# Editing a minibinder against a Phytophthora BRCT domain-containing protein

This site posed a problem of mixed chemistry. Its helices and loops presented greasy leucine, isoleucine, methionine and proline side chains alongside glutamates and a serine, so a binder had to cover hydrocarbon without stranding polar groups away from water. The target was a BRCT domain-containing protein from Phytophthora, possibly a single domain of it, and the binder was a 73-residue minibinder. All structures and binding outcomes here were computed, not measured.

Target: MLFADFCFHVIGEFLPPMPPITELNTLICMGGGELIAFMDEIPEEMHKRENRTRKLIIVSDKINPIALRQLTRQLKAQPQVNAVSSAIIVNYLWVINSISEAKLRELP

Starting binder: SSEDSDFSEEELEKLEKEFEEYMKKLDVDPELKKHIIRVLTNPKLSPKIKKMLLKVYGHFSPKIAELYKKIFG

Folding the sequences together gives this model.
């Protein structure tokens, strides 16, 4: 499964013409990803130093690189995200493109 | 229908040609059209995933939303 080792949290307003969060969540599940609805649901195993297999992917509606960098800084200042050794923030196109190509796009 | 086993190779080739001709006539941004063709012809993608991707791409163009309804509606 494309997203087998990934845990996802989708954040943003996703205003039209962006796809709604429900459709993105469906794609993530079809790719084998695990969804979390809230940041406090991050699996405890992801806080462990020896965790090398699980990644937290935070999916944003922000496409602009400057806005995405600002969001990344804000999110990584939160204790529950900062504690995760493999937390990565991407825009929603990363999800769509990875599934469309049946191949993980590069992570930032 | 997602039953690819019901179609012979000859039938699949005919469907691909008809699809390509339809896509040539579709008035959609050329780059978006390339993505749609890639998705619908990608053998690594299941029919369920193709359907969902086409629905998602439909948000970017009314013509693609119409195509979704024609194929899966």
């Amino acid at each position: 499964m494309l997203f087998a080792d990934f845990c996802f949290h989708v954040i943003g307003e996703f205003l039209p013409p962006m796809p709604p969060i429900t459709e993105l969540n469906t794609l993530i599940c079809m790719g084998g990803g695990e969804l979390i609805a809230f940041m406090d649901e991050i699996p405890e195993e992801m806080h462990k130093r020896e965790n090398r297999t699980r990644k937290l992917i935070i999916v944003s509606d922000k496409i602009n690189p400057i806005a995405l960098r600002q969001l990344t800084r804000q999110l990584k200042a939160q204790p529950q995200v900062n504690a995760v050794s493999s937390a990565i923030i991407v825009n929603y196109l990363w999800v769509i493109n990875s599934i469309s190509e049946a191949k993980l796009r590069e992570l930032p | 229908s997602s039953e690819d086993s019901d179609f012979s190779e000859e039938e699949l080739e005919k469907l691909e040609k008809e699809f390509e001709e339809y896509m040539k006539k579709l008035d959609v941004d050329p780059e978006l059209k390339k993505h749609i063709i890639r998705v619908l012809t990608n053998p690594k993608l299941s029919p369920k995933i193709k359907k969902m991707l086409l629905k998602v791409y439909g948000h970017f163009s009314p013509k693609i939303a119409e195509l979704y309804k024609k194929i899966f509606g």

The binder's third helix lay across the target from M30 to P19, while its second helix and the following loop met the target around S100 and A102. Edits always refer to the binder. Each mutant was made from, and compared with, the template: the best design up to that point.

## L45P

Binder L45, in the loop before helix 3, rested on target S100. The complex bearing L45P was predicted to be far tighter than the starting one, and this mutant became the template.

P45 lay against target A102 instead. Two hydrogen bonds disappeared, from binder N42 to the backbone of target S100 and from binder Y57 to the same serine. Proline may have stiffened the loop in a useful shape, but the contacts alone did not explain the gain.

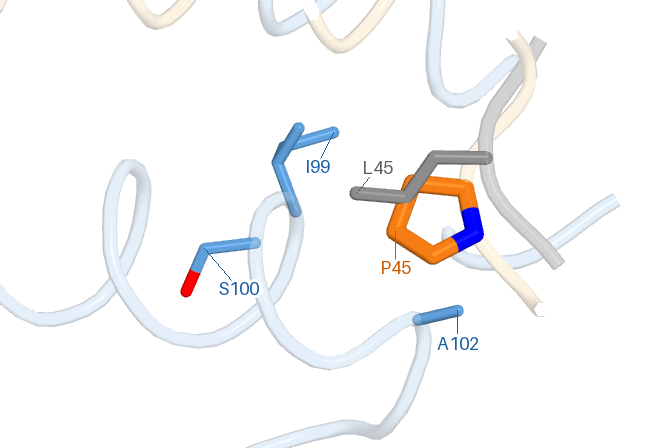
L45P beside target I99, S100 and A102, with the old side chain gray, the new one orange and target residues blue. The close-ups each come from a single predicted structure, whose polar contacts are dashed; the text follows the consensus of the predictions, so the two can differ.

## L53Q+K55H+H59K

In helix 3, L53 sat against target L27, I99 and S100, and K55 against target E23. H59 touched target P19 and P20 and hydrogen-bonded to E23. The predicted call was far worse.

The mutant had no reliable placement on the target. Burying a polar glutamine among aliphatic side chains was a plausible cost, though the edits could not be separated.

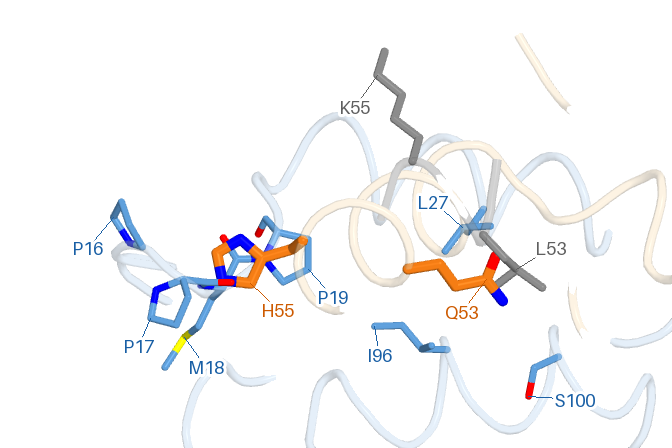
L53Q and K55H laid onto the template's pose, near target P19, L27, I96 and S100.

## H35K

H35, in helix 2, only grazed target N97 and S100. Predicted binding after H35K deteriorated sharply.

No dependable binding geometry emerged. The histidine's faint contacts did not account for so large an effect.

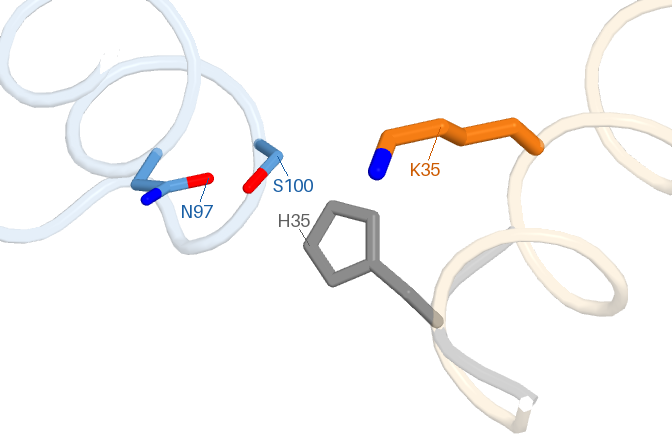
H35K laid onto the template's pose, beside target N97 and S100.

## L53S+K55R+F60V

L53 covered target L27, I99 and S100, K55 met target E23, and F60, further along helix 3, leaned on target P19. The modelled complex was likely far looser than the template's.

Its arrangement was uncertain. Arginine kept the positive charge, but serine and valine both removed nonpolar bulk, which may have left the interface underfilled.

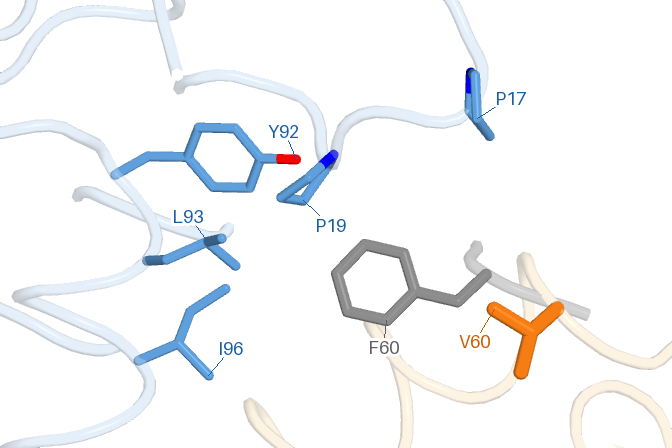
F60V laid onto the template's pose, near target P19, Y92 and I96.

## Y57F

Y57, in helix 3, lay against target I96. For Y57F, the computed call was much worse.

The binder could not be placed with confidence, although only a hydroxyl had been removed. This template already lacked the hydrogen bond to target S100, so its contacts offered no clear explanation.

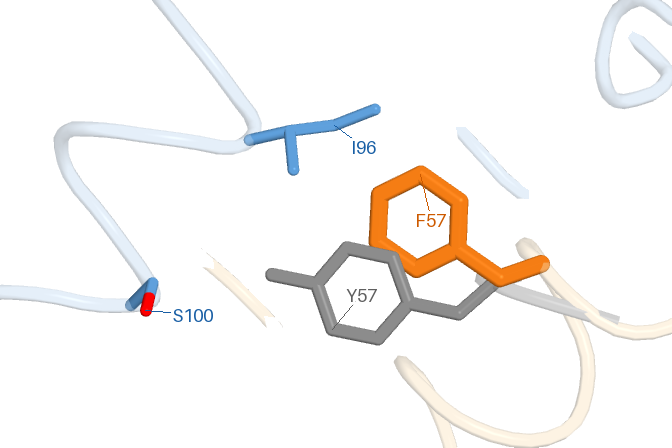
Y57F beside target I96 and S100.

## H59L

H59 lay against target P19, P20 and E23, hydrogen-bonding to the glutamate. Binding after H59L was predicted to fall steeply.

No clear docking mode remained. Leucine could in principle cover prolines, but its side chain cannot donate a hydrogen bond, so the carboxylate probably lost a partner.

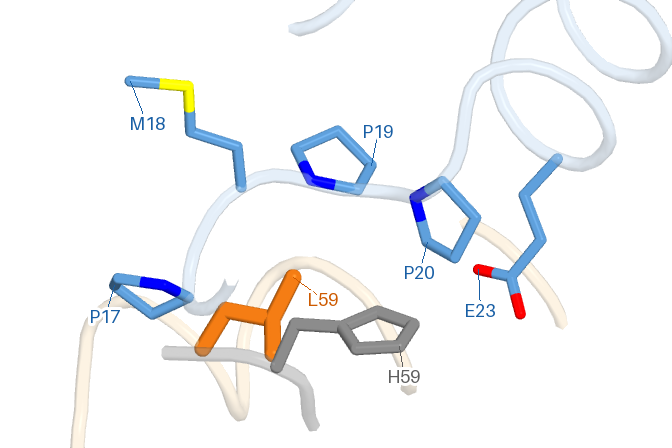
H59L beside target P19, P20 and E23.

## P45E

The loop residue P45 touched target A102. With P45E, the complex was expected to be much looser.

E45 merely brushed target I99 and A102, and binder K44 lost its contact with A102. A flexible, charged side chain probably suited this small nonpolar patch poorly.

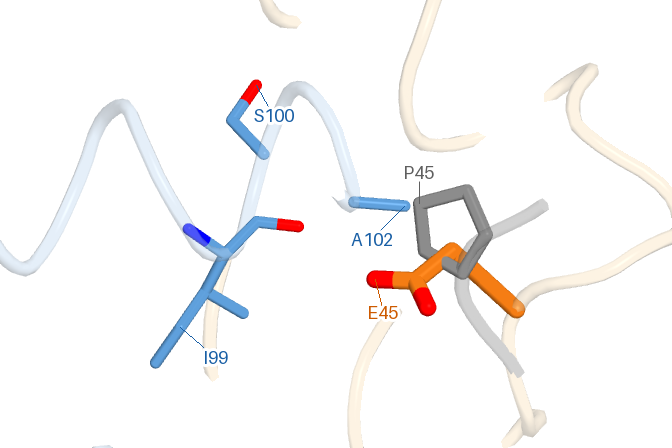
P45E beside target I99, S100 and A102.

## K48E+L53F+F60Y

K48, in helix 3, skimmed target M30. L53 contacted target L27, I99 and S100, and F60 contacted target P19. The prediction called this combination far worse.

The mutant found no convincing position. Charge reversal, extra bulk at 53 and a new hydroxyl near a proline could each have contributed.

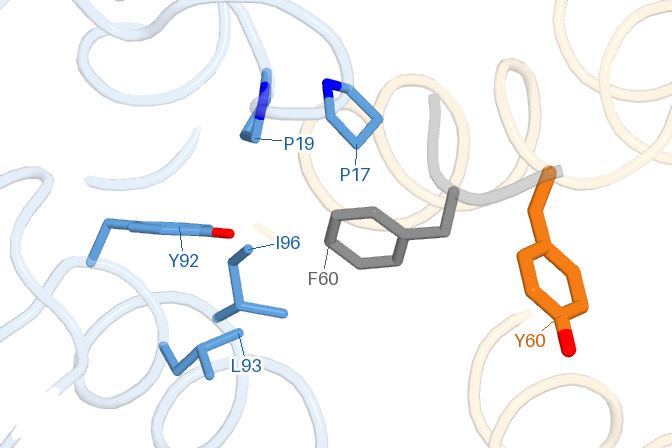
F60Y laid onto the template's pose, near target P19, Y92 and I96.

## Y57Q

The ring of Y57 rested on target I96. Computed binding after Y57Q weakened greatly.

The binder's placement was again unresolved. Glutamine offered polarity without a ring, whereas phenylalanine had offered the reverse, suggesting that this position needed both features of tyrosine.

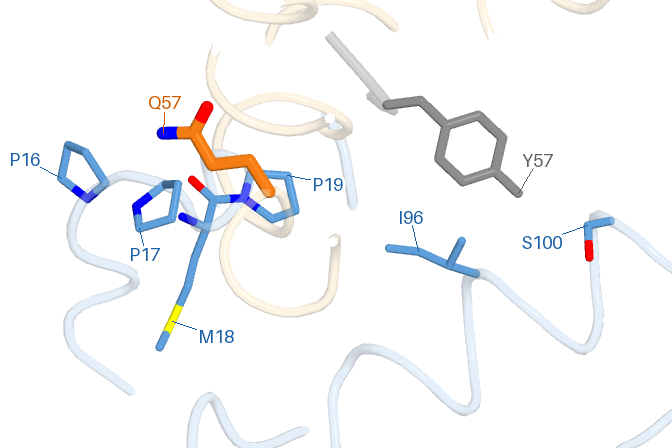
Y57Q laid onto the template's pose, near target P19, I96 and S100.

## N42R

N42, in the loop after helix 2, made only glancing contact with target S100 and E101. The N42R complex was predicted to be far looser than the template's.

R42 reached target E101 and K103, but formed no salt bridge, and binder K44 came away from target A102. The long cation may have been repelled by the target lysine or displaced the loop.

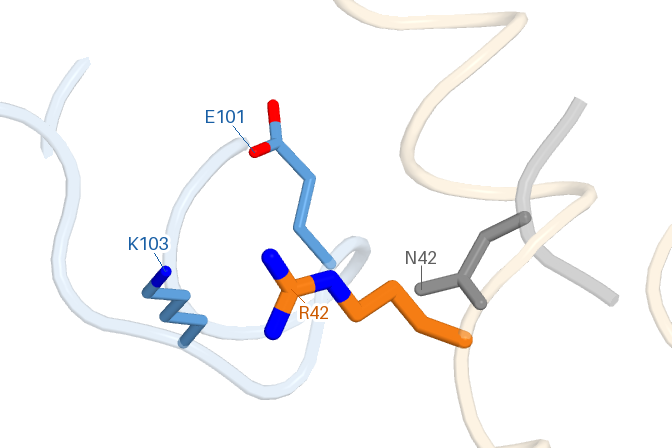
N42R beside target E101 and K103, with the old binder laid onto the new pose.

## R38H+L53F+K55I

R38, in helix 2, formed a salt bridge with target E101. L53 sat on target L27, I99 and S100, and K55 on target E23. The modelled call was much worse.

No trustworthy complex was obtained. Removing positive charges beside two target glutamates may have hurt, but that could not be distinguished from the added bulk at 53.

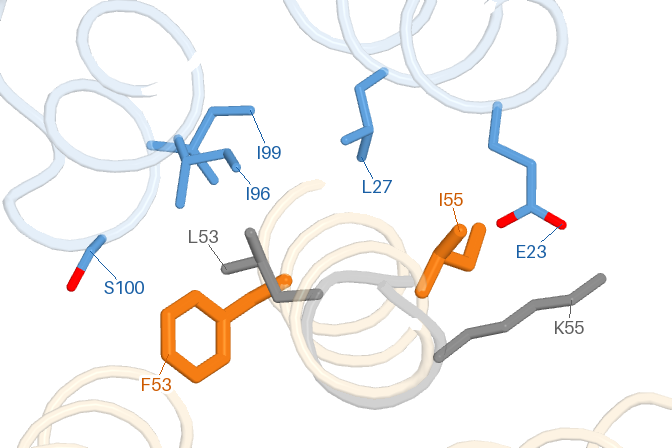
L53F and K55I near target E23, L27, I96, I99 and S100.

## H59M

H59 spanned target P19 and P20 and the carboxylate of E23. Predicted binding after H59M dropped markedly.

The mutant did not settle into a reliable pose. Methionine is more adaptable than leucine but likewise lacks a side-chain donor, strengthening the inference that the histidine's hydrogen bond mattered.

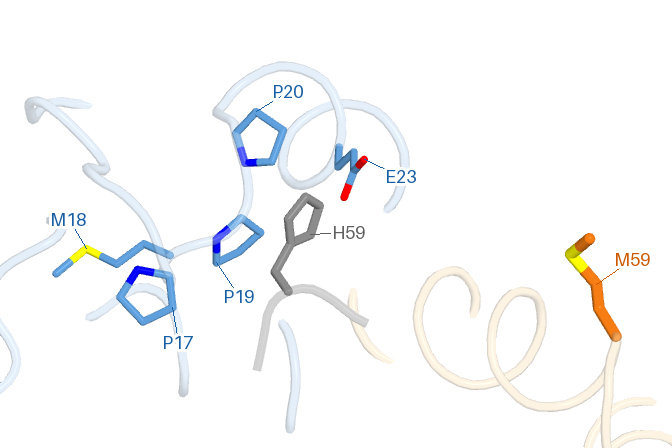
H59M laid onto the template's pose, beside target P19, P20 and E23.

## L53I+V56I+F60L

Along helix 3, L53 met target L27, I99 and S100, V56 nestled among target P19, L27 and I96, and F60 touched target P19. The resulting complex was likely far looser, according to the prediction.

Its geometry was poorly defined. Every replacement was hydrophobic, so greasiness alone seemed insufficient. Altered branching or volume probably spoiled the fit somewhere.

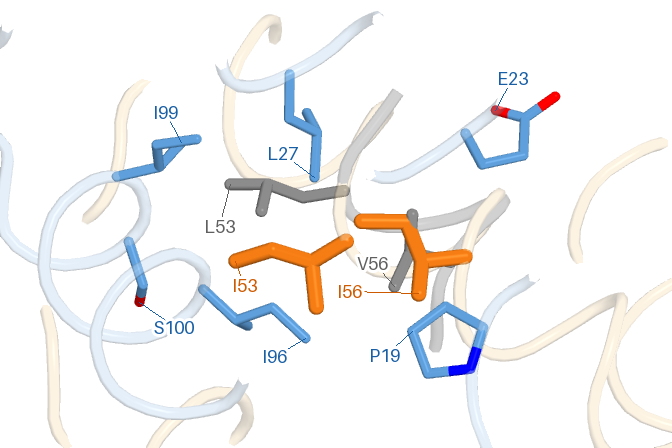
V56I and L53I near target P19, L27, I96 and I99.

## M23I+H35K+P45L

Binder M23, in helix 1, had no persistent target contact. H35 grazed target N97 and S100, and P45 touched target A102. The predicted call was better, and this mutant became the template.

I23 stayed clear of the target, and K35 just brushed target N97. The restored L45 covered both target S100 and A102. Binder Y57 regained its hydrogen bond to S100, and binder F60 added a contact with target I96.

No single edit could take the credit. H35K alone had been predicted to do badly, and proline had earlier outperformed leucine at 45, so these effects apparently depended on the surrounding sequence. I23 may have adjusted the binder's own packing.

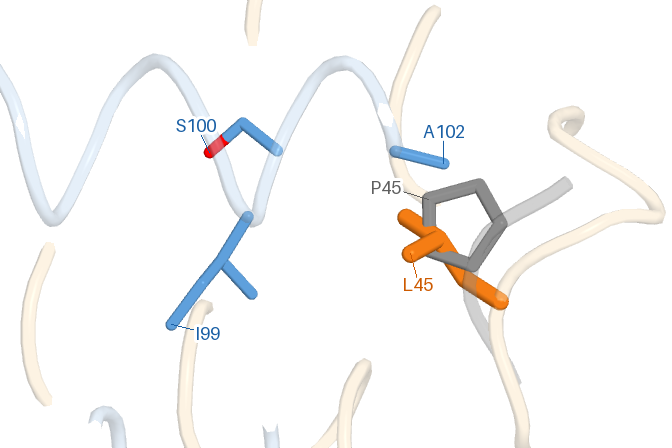
P45L beside target I99, S100 and A102.

## L53F

In the new template, L53 still sat against target L27, I99 and S100. Modelled binding after L53F deteriorated greatly.

F53 kept those neighbors and added target I96, but binder L45 lost target A102, and the hydrogen bond from binder Y57 to target S100 broke. The larger ring probably wedged nearby contacts apart.

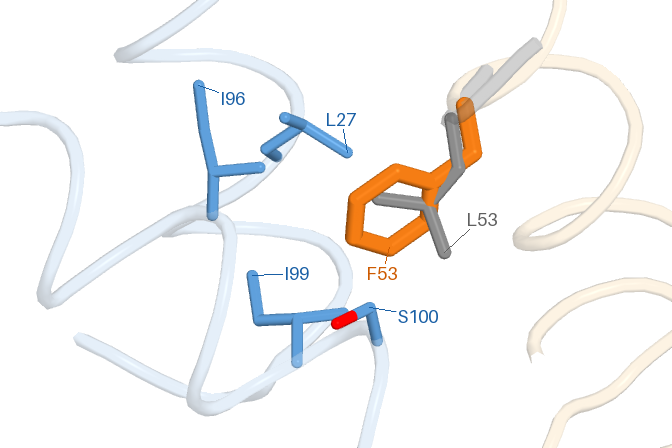
L53F among target L27, I96, I99 and S100.

## M52L+L53F+K55N

M52, in helix 3, stretched across target E23, T26, L27 and M30. L53 met target L27, I99 and S100, and K55 met target E23. This complex was expected to be much looser than the template's.

It had no well-defined pose. L53F alone had already carried a large predicted penalty, so little could be inferred about the other edits.

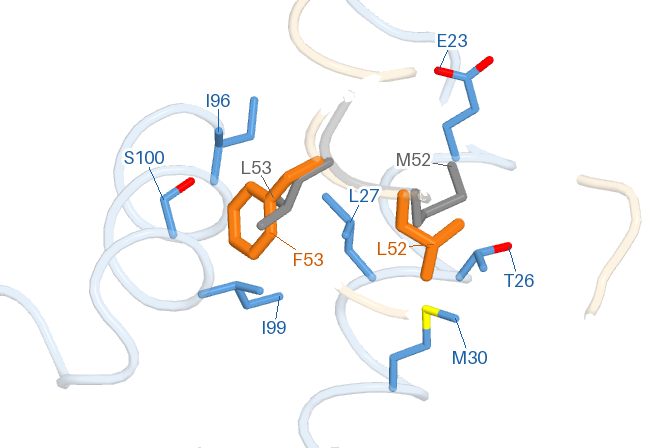
L53F and M52L laid onto the template's pose, near target T26, L27, M30 and I99.

## N42D+K55L+Y57F

N42 lightly touched target S100, E101 and A102, and K55 lay beside target E23. Y57 rested on target I96 and hydrogen-bonded to target S100. The computed call was far worse.

No credible placement was found. The edits put an acid near target E101, removed a cation near target E23 and deleted the tyrosine hydroxyl, any of which might have been costly.

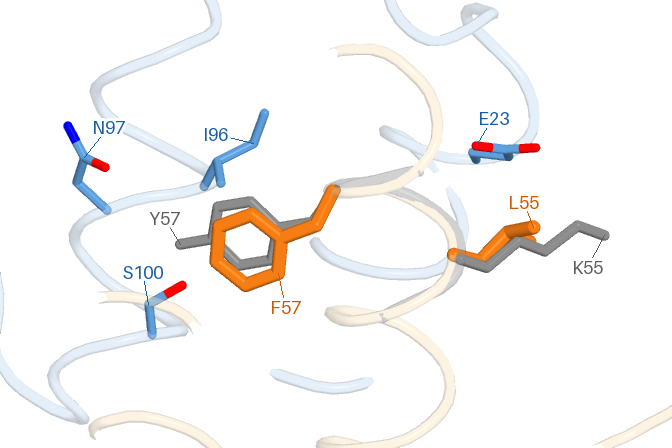
Y57F and K55L laid onto the template's pose, near target E23, I96 and S100.

## The final design

The best design was the M23I+H35K+P45L mutant, predicted to bind far better than the start, with a confidently modelled interface. Because position 45 had returned to leucine, it differed from the start only by M23I+H35K.

Final binder: SSEDSDFSEEELEKLEKEFEEYIKKLDVDPELKKKIIRVLTNPKLSPKIKKMLLKVYGHFSPKIAELYKKIFG

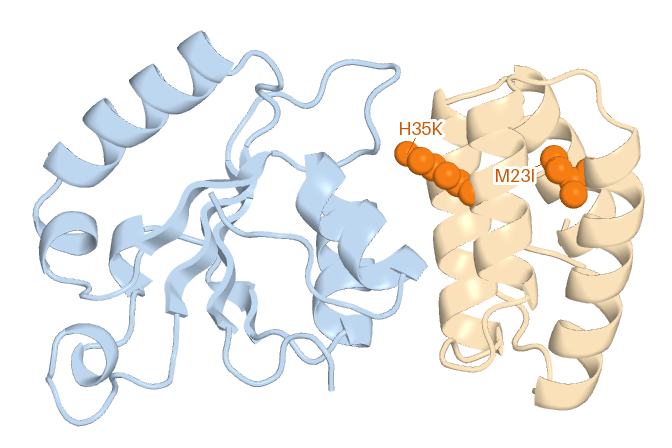
The final complex, with the target pale blue, the binder pale orange and side chains that differ from the start as orange spheres.

## What the target wanted

The predictions favored a closely fitted nonpolar face on binder helix 3: I49 and M52 over target M30, L53 between target L27 and I99, and V56 and F60 against target P19 and I96. Leucine's size at 53 had direct support, whereas 52, 56 and 60 were changed only in combinations and 49 was never changed.

Around that core, they favored rings that could also hydrogen-bond, with binder Y57 at target I96 and S100 and binder H59 at target P19, P20 and E23. Lysine at 55 plausibly complemented E23, though it was never tested alone. Near target S100 and A102, binder V39, K44 and a nonpolar residue at 45 completed the interface, with leucine or proline preferred according to context.

The predictions disfavored phenylalanine at 53, phenylalanine or glutamine at 57, leucine or methionine at 59, glutamate at 45 and arginine at 42. Reaching an extra target residue was no guarantee of tighter predicted binding, particularly when existing contacts were lost in exchange.